The binder, a nanobody, covers a surface made mostly of β-strands on the Drosophila Single domain-containing protein. Valines and isoleucines form a hydrophobic patch there, accompanied by serines, glutamates and accessible backbone.

Target sequence: MHLLILFKLIAYFTLGLQAAEWVGIYYNEKYPGKCVISSELILNEGASIKDPTHECRQIVCGSHGSTIFQSCGIISGLPTTCRFGSFINMDLPYPHCCERTIICS

Starting binder sequence: QVQLVESGGGLVQAGGSLRLSCAASGSTSSVLYYGWYRQAPGKQRELVAVILSSGSTLYADSVEGRSTISSDNAKNTVYLQLSSLKPEDTAVYYCNALARNRRNYNSNDDYWGQGTQVTVSS

Here is the predicted structure of the unmutated complex.
């Protein structure tokens, strides 16, 4: 007796966001409890801010200078007849500044 | 809201290997990264390694090439594999998680385990 399994896999397009993020060490012993990104950008541990030097990037300060950078990621899941257009409003807070128009043929 | 429990520490001879584990529980879906830190007697706590929820990793220079951080998301467990151990690696090793504060998205919370002792004999 063979069991046939019918899968109702939805094969249509869904948008997925793959975050483009990386981590670095921004510790300076002169500034304990801080992430020293530059002379003009020093964050407290636990803080998240929109990067003032980039159009749409968030900076997250963790312990001992561990710092996450989060940019607009590679967005996947578009049908082959579609592509991303312009950013809708890069002045919005991250991640909403990452939203783009979608152009389909 | 995140609890962390380390295990796997102990006494090991120089040149040996050790695998540390950190079991996470609670609101783990809000975690941005897990980290391993260590504190030797008379020294400040220092970073060893970080793993992001995306899988990206970072290692301190002192352990690069001798350590591997990894995660098993099905078990909510983070591992630190240490190899080619030196007496200088003797320390208490702490697991850390940075988690997003759901009430204030501009703020994140640190969580720490109680630590596990690693002792490397010469």
């Amino acid at each position: 007796m063979h069991l046939l399994i019918l899968f109702k896999l939805i094969a249509y397009f869904t948008l997925g966001l793959q975050a483009a993020e990386w981590v670095g060490i921004y510790y300076n012993e002169k500034y304990p409890g801080k992430c020293v990104i530059s002379s003009e950008l020093i964050l407290n541990e636990g803080a998240s801010i929109k990067d003032p030097t980039h159009e749409c990037r968030q900076i997250v300060c963790g312990s001992h200078g561990s710092t996450i950078f989060q940019s607009c990621g590679i967005i996947s899941g578009l049908p082959t007849t579609c592509r991303f257009g312009s950013f809708i409003n890069m002045d919005l807070p991250y991640p909403h500044c990452c939203e783009r128009t979608i152009i389909c043929s | 809201q995140v609890q962390l429990v380390e295990s796997g520490g102990g006494l090991v001879q120089a040149g040996g290997s050790l695998r540390l584990s950190c079991a996470a529980s609670g609101s783990t879906s809000s975690v941005l990264y897990y980290g391993w830190y260590r504190q030797a007697p008379g020294k400040q706590r220092e970073l060893v390694a970080v793993i992001l929820s995306s899988g990206s990793t970072l290692y301190a220079d002192s352990v690069e090439g001798r350590s591997t951080i990894s995660s098993d998301n099905a078990k909510n467990t983070v591992y630190l594999q240490l190899s080619s151990l030196k007496p200088e690696d003797t320390a208490v090793y702490y697991c850390n998680a940075l988690a997003r504060n759901r009430r204030n998205y501009n703020s994140n919370d640190d969580y720490w385990g109680q630590g596990t002792q690693v002792t490397v004999s010469s």

All structures and outcomes here are computed; none is measured. Numbering is sequential along each chain, not by an antibody scheme, and "the parent" is the best design so far.

Initially, the binder's CDR2 lies over target Glu21 to Ile25, its Tyr33 and Tyr37 meet the region around target Ser63, and its CDR3 pairs backbones with target Gly46 and Ser48.

## Val50→Ile and Leu98→Val

Computationally, the binder carrying Val50→Ile and Leu98→Val binds far less favorably than the parent. CDR2's Val50 grazes target Val23 and Ser66, and CDR3's Leu98 grazes target Val60 to Gly62. The variant cannot be placed reliably, so contacts do not explain the loss.

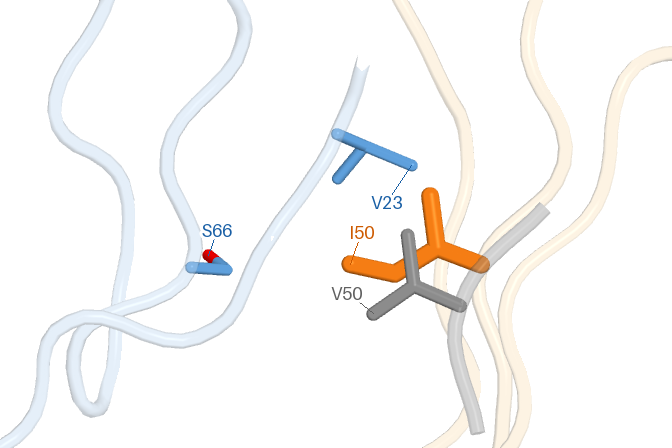
Val50→Ile near target Val23 and Ser66, with the old side chain gray, the new one orange and target residues blue. Throughout, dashed lines are the polar contacts of just the one model drawn; a bond that most other predictions lack is treated as absent in the text.

## Leu52→Trp

Predicted binding strength for the Leu52→Trp variant is lower than for the parent. In CDR2, leucine rests against target Glu21, Trp22, Val23 and Ile68. Tryptophan keeps Ile68 but trades the others for target Val60 and Thr67, while binder Tyr33 and Tyr37 lose contacts with target Ser66. The ring is probably too bulky here.

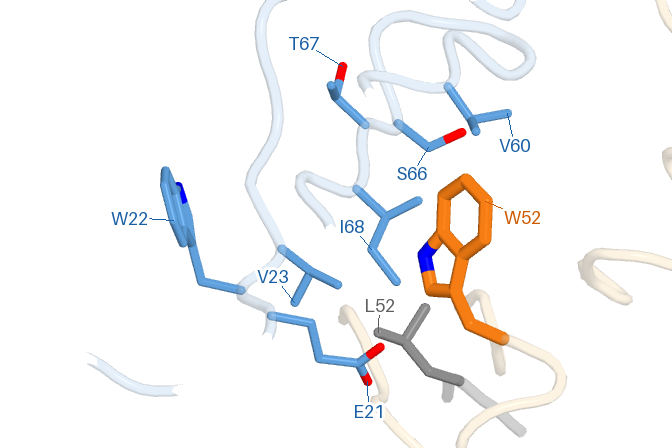
Leu52→Trp among target Glu21 to Val23, Val60 and Ser66 to Ile68.

## Ser56→Arg and Leu98→Ile

Computed against the parent, Ser56→Arg with Leu98→Ile is strongly negative for binding. CDR2's Ser56 only brushes target Glu21, and binder Leu98 also makes little contact. No dependable complex emerges, leaving the cause open.

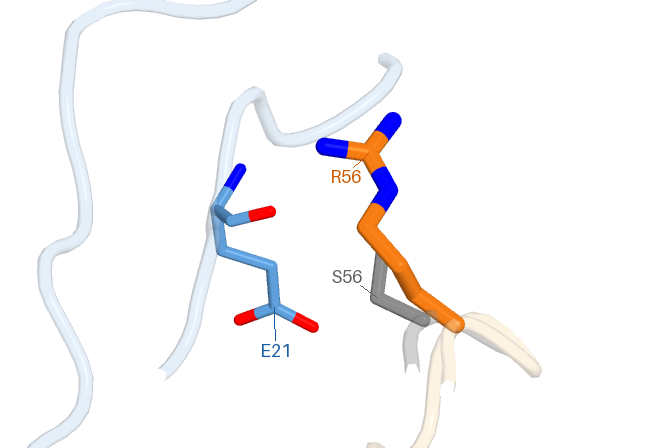
Ser56→Arg near target Glu21, with the variant laid onto the parent's pose.

## Thr57→Ile and Leu58→Tyr

Modelled affinity following Thr57→Ile and Leu58→Tyr in CDR2 turns out lower. Binder position 57 loses its faint contact with target Val23, and position 58 keeps target Val23 and Ile25 but loses Gly24. Tyrosine may fit this strand poorly, though neither edit is isolated.

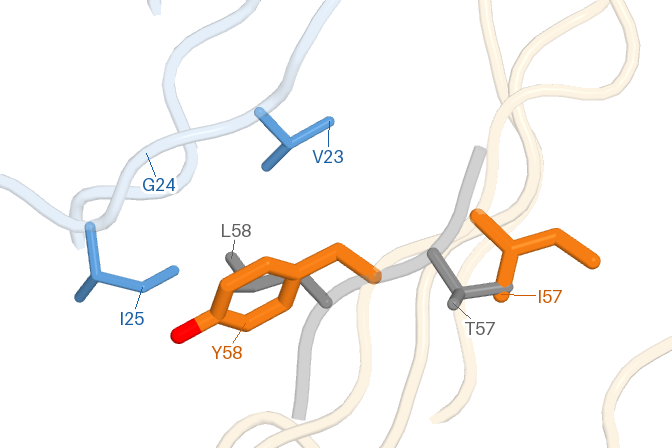
Thr57→Ile and Leu58→Tyr beside target Val23, Gly24 and Ile25.

## Ser56→Glu and Leu98→Met

Bearing Ser56→Glu and Leu98→Met, the binder is predicted to bind less strongly. Both original residues touch the target lightly, and the variant's placement is uncertain. Repulsion from target Glu21 is conceivable, but every variant so far that replaces binder Leu98 lacks a reliable pose.

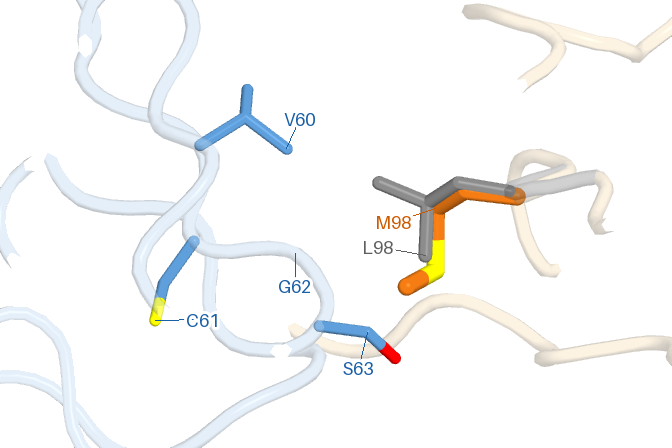
Leu98→Met near target Val60 to Ser63, with the variant laid onto the parent's pose.

## Leu58→Ala and Ser107→Tyr

Computationally, the binder carrying Leu58→Ala and Ser107→Tyr binds more favorably than the parent. Alanine gives up target Gly24 but retains Val23 and Ile25, and binder Val50 now settles against that valine. In CDR3, tyrosine skims target Gly46 as serine does. A smaller residue at 58 may let CDR2 sit closer, though either edit could be responsible. Both carry forward.

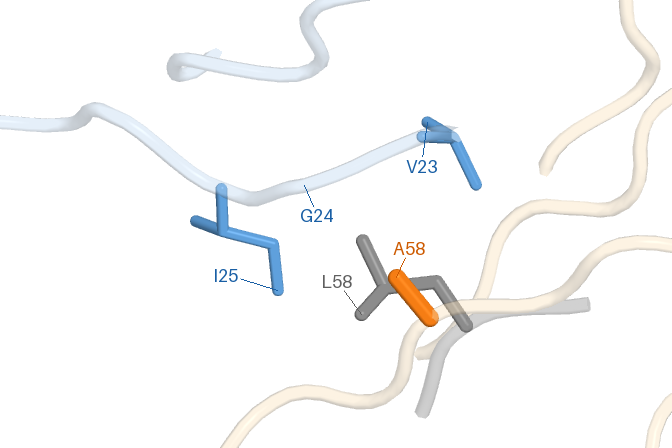
Leu58→Ala beside target Val23, Gly24 and Ile25.

## Ser54→His and Asn106→Phe

Predicted binding strength for the variant with Ser54→His and Asn106→Phe is lower than for the parent. CDR2's His54 stays against target Glu21 and adds a hydrogen bond to its backbone, while CDR3's Phe106 preserves the backbone pairing with target Ser48. These contacts do not account for the decline.

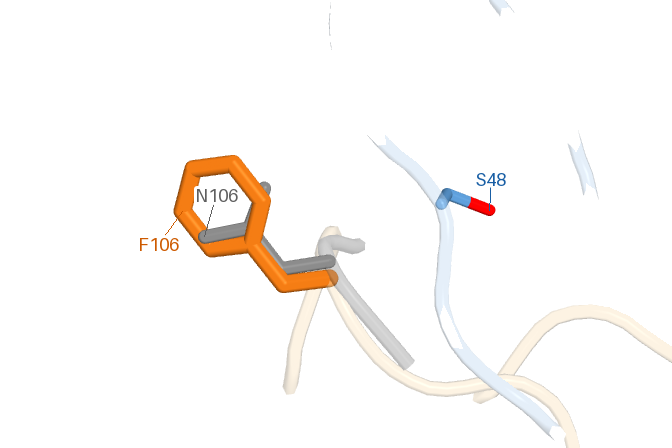
Asn106→Phe beside target Ser48.

## Ser53→Arg and Asp110→Ile

Computed against the parent, Ser53→Arg with Asp110→Ile is positive for binding. CDR3's Asp110 hydrogen-bonds to target Ser63 but lies near the similarly charged target Glu45; isoleucine gives up that bond and rests against the glutamate. CDR2's Ser53 grazes target Glu21, whereas arginine finds no lasting partner. Relief of repulsion is a plausible explanation, although the edits are not separated. Both carry forward.

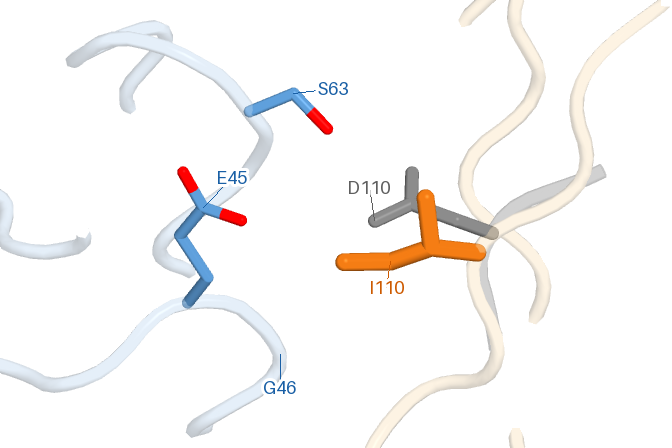
Asp110→Ile near target Glu45, Gly46 and Ser63.

## Leu52→Ile

Modelled affinity following Leu52→Ile turns out essentially unchanged. Like leucine, isoleucine covers target Glu21, Trp22, Val23 and Ile68, suggesting that hydrophobic size matters more here than branching. The parent keeps leucine.

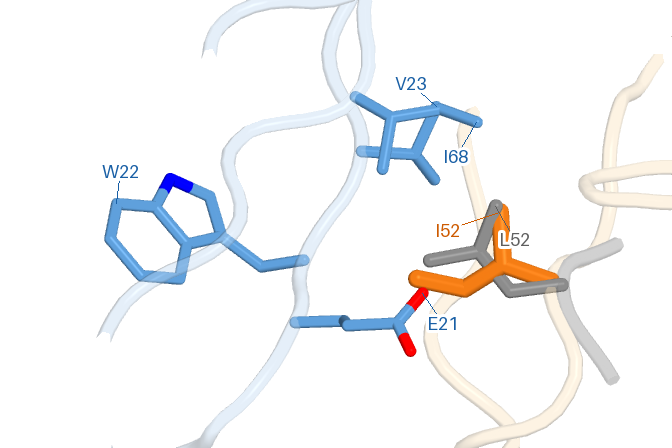
Leu52→Ile among target Glu21, Trp22, Val23 and Ile68.

## Leu52→Gly

Bearing Leu52→Gly, the binder is expected to bind less strongly. Leucine's packing dwindles to a faint touch on target Val23, the binder shifts, and CDR3 loses packing against target Gly46. The side chain apparently helps position the whole binder.

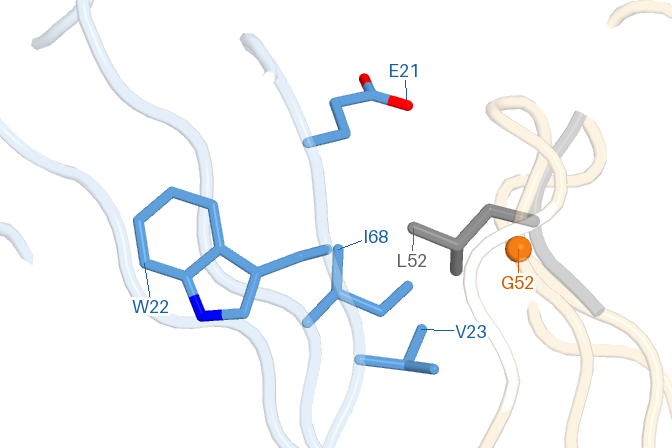
Leu52→Gly near target Glu21, Trp22, Val23 and Ile68.

## Tyr107→Arg

Computationally, the binder carrying Tyr107→Arg binds comparably to the parent. Both residues lie against target Gly46, so an aromatic ring seems unnecessary and a positive charge brings no evident benefit. Tyrosine stays.

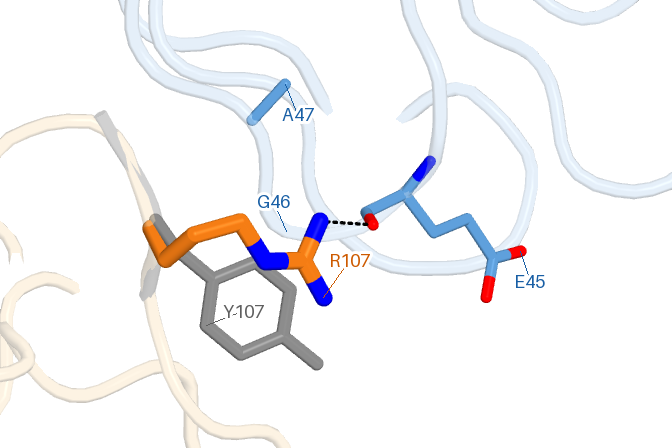
Tyr107→Arg beside target Glu45, Gly46 and Ala47.

## Tyr105→Thr and Ile110→Arg

Predicted binding strength for the variant with Tyr105→Thr and Ile110→Arg seems level with the parent. Either residue at CDR3 position 105 just reaches target Ser48. Binder Arg110 keeps the packing against target Glu45 and adds a salt bridge, whose benefit may be offset by the cost of shedding water. Neither edit is kept.

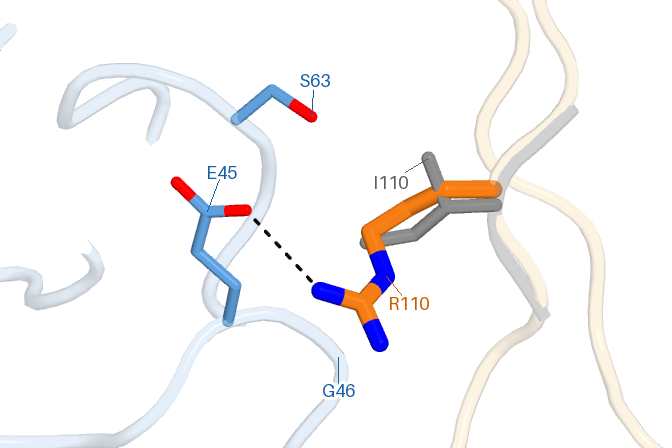
Ile110→Arg near target Glu45, Gly46 and Ser63.

## Ser56→Tyr and Ala58→Gly

Computed against the parent, Ser56→Tyr with Ala58→Gly is negative for binding. Tyrosine presses against target Trp22 and Val23, which serine only skims. Glycine, however, loses alanine's packing against target Val23 and Ile25. The missing methyl group or a looser backbone may outweigh the added contact.

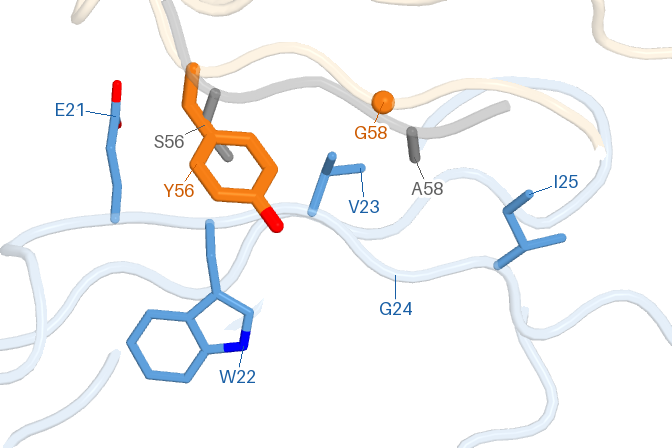
Ser56→Tyr and Ala58→Gly along target Glu21 to Ile25.

## Val50→Leu and Asn108→Val

Modelled affinity following Val50→Leu and Asn108→Val turns out much lower. Binder position 50 moves from target Val23 to Ser66, and binder Ala58 also leaves that valine. CDR3's Val108 keeps the backbone pairing with target Gly46 and reaches target Val60, but lacks asparagine's side-chain hydrogen bonds to target Gly46 and Ser48. Either disruption could matter.

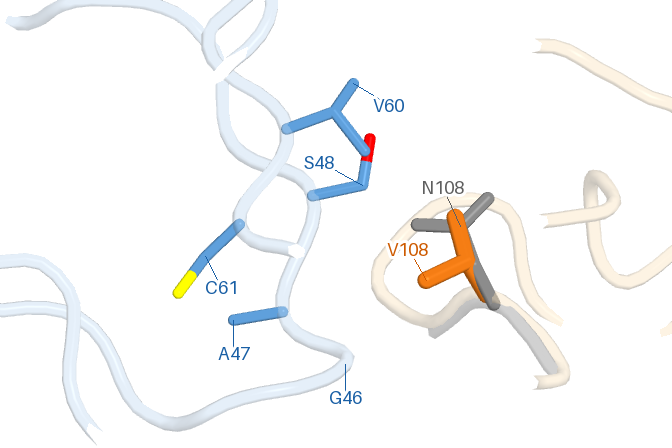
Asn108→Val near target Gly46 to Ser48, Val60 and Cys61.

## Tyr33→Leu

Bearing Tyr33→Leu in CDR1, the binder is predicted to bind more strongly. Tyrosine covers target Gly62, Ser66 and Ile68 and hydrogen-bonds to the target's Ser63 backbone; leucine retains only Ile68. Meanwhile, binder Leu47 reaches target Ser66 and binder Asn96 hydrogen-bonds to target Ser63. Although some other contacts lapse, the smaller side chain may let its neighbors fit better. The edit carries forward.

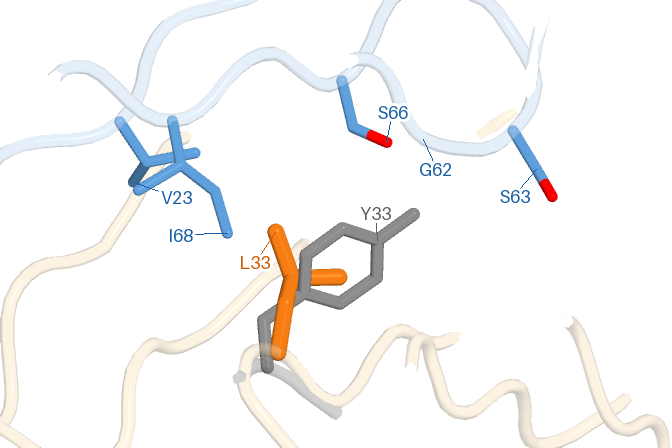
Tyr33→Leu among target Val23, Gly62, Ser63, Ser66 and Ile68.

## Ser56→Phe

Computationally, the binder carrying Ser56→Phe binds comparably to the parent. The ring turns serine's light touch into packing against target Trp22 and Val23, without evident gain. This hints that glycine drives the earlier loss with Ser56→Tyr and Ala58→Gly, though the ring and parent differ. Serine stays.

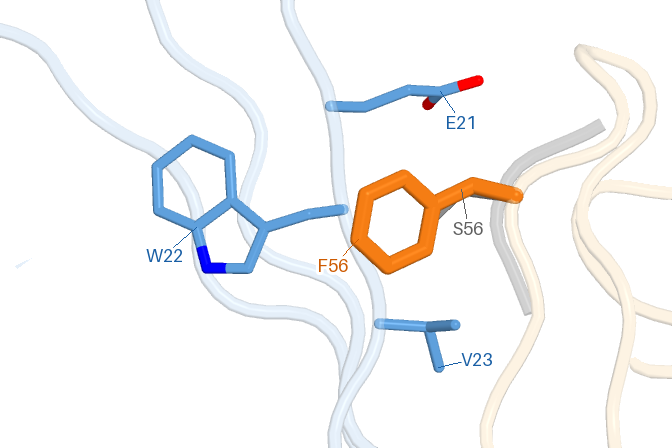
Ser56→Phe beside target Glu21, Trp22 and Val23.

## Ser56→Asn and Asn108→Asp

Predicted binding strength for the variant with Ser56→Asn and Asn108→Asp is lower than for the parent. Binder Asn56 gains a hydrogen bond to the target's Glu21 backbone. Binder Asp108 keeps its backbone pairing but loses the side-chain bonds to target Gly46 and Ser48. Aspartate lacks the amide's hydrogen-bond donor, which may explain the decline.

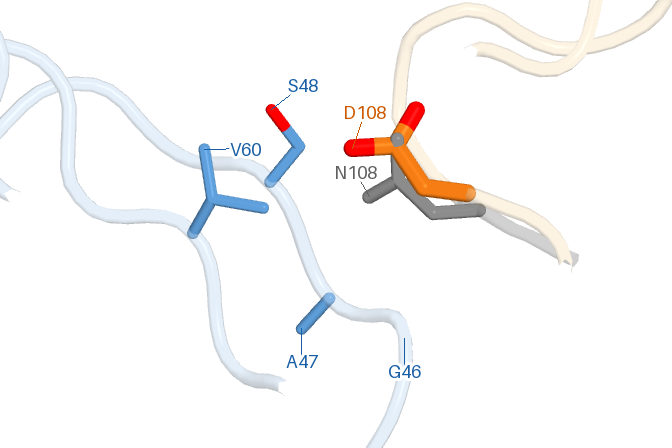
Asn108→Asp near target Gly46, Ala47, Ser48 and Val60.

## Leu33→Met and Thr57→Gln

Computed against the parent, Leu33→Met with Thr57→Gln is flat for binding. Methionine keeps target Ile68 and extends to Ser66, while glutamine, like threonine, hardly reaches target Val23. Binder position 33 seems to accept either nonaromatic hydrophobic residue. Neither edit is kept.

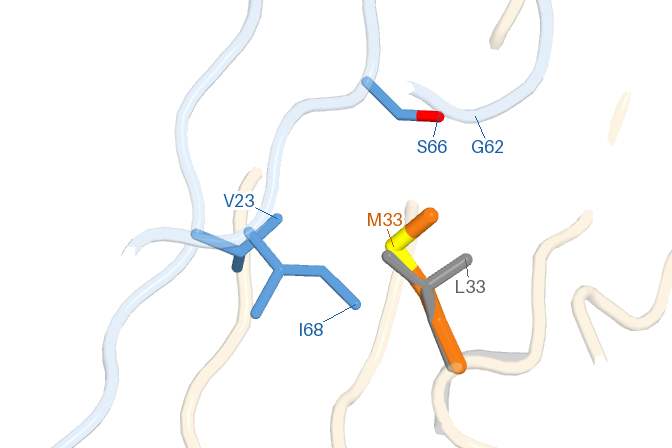
Leu33→Met near target Val23, Gly62, Ser66 and Ile68.

## The resulting design

The best design carries Tyr33→Leu, Ser53→Arg, Leu58→Ala, Ser107→Tyr and Asp110→Ile. It is predicted to bind far better than the starting binder, with a confidently modelled interface.

Final binder sequence: QVQLVESGGGLVQAGGSLRLSCAASGSTSSVLLYGWYRQAPGKQRELVAVILRSGSTAYADSVEGRSTISSDNAKNTVYLQLSSLKPEDTAVYYCNALARNRRNYNYNDIYWGQGTQVTVSS

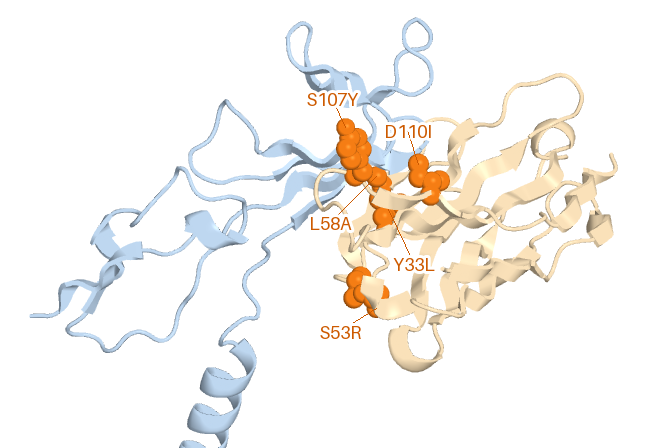
The final complex, with the target pale blue, the binder pale orange and side chains that differ from the start as orange spheres.

## What this target wants

The predictions favor modestly sized hydrophobic side chains over target Val23, Ile25 and Ile68. On the binder, that means leucine or isoleucine at 52, avoiding tryptophan and glycine, and leucine or perhaps methionine at 33 in place of tyrosine. Paired edits suggest keeping valine at 50, alanine at 58 and leucine at 98. The binder's framework residues Tyr37, Leu47 and Trp112 cover the region around target Ser63 and His64, but remain untested.

Along target Glu45 to Ser48, the models favor CDR3 backbone pairing through binder positions 106 and 108, with asparagine's amide at 108 and isoleucine or arginine at 110. They disfavor aspartate at both 108 and 110, although this evidence also comes from paired edits. Extra contact alone, such as a ring at binder position 56 or a salt bridge from 110, brings no predicted gain.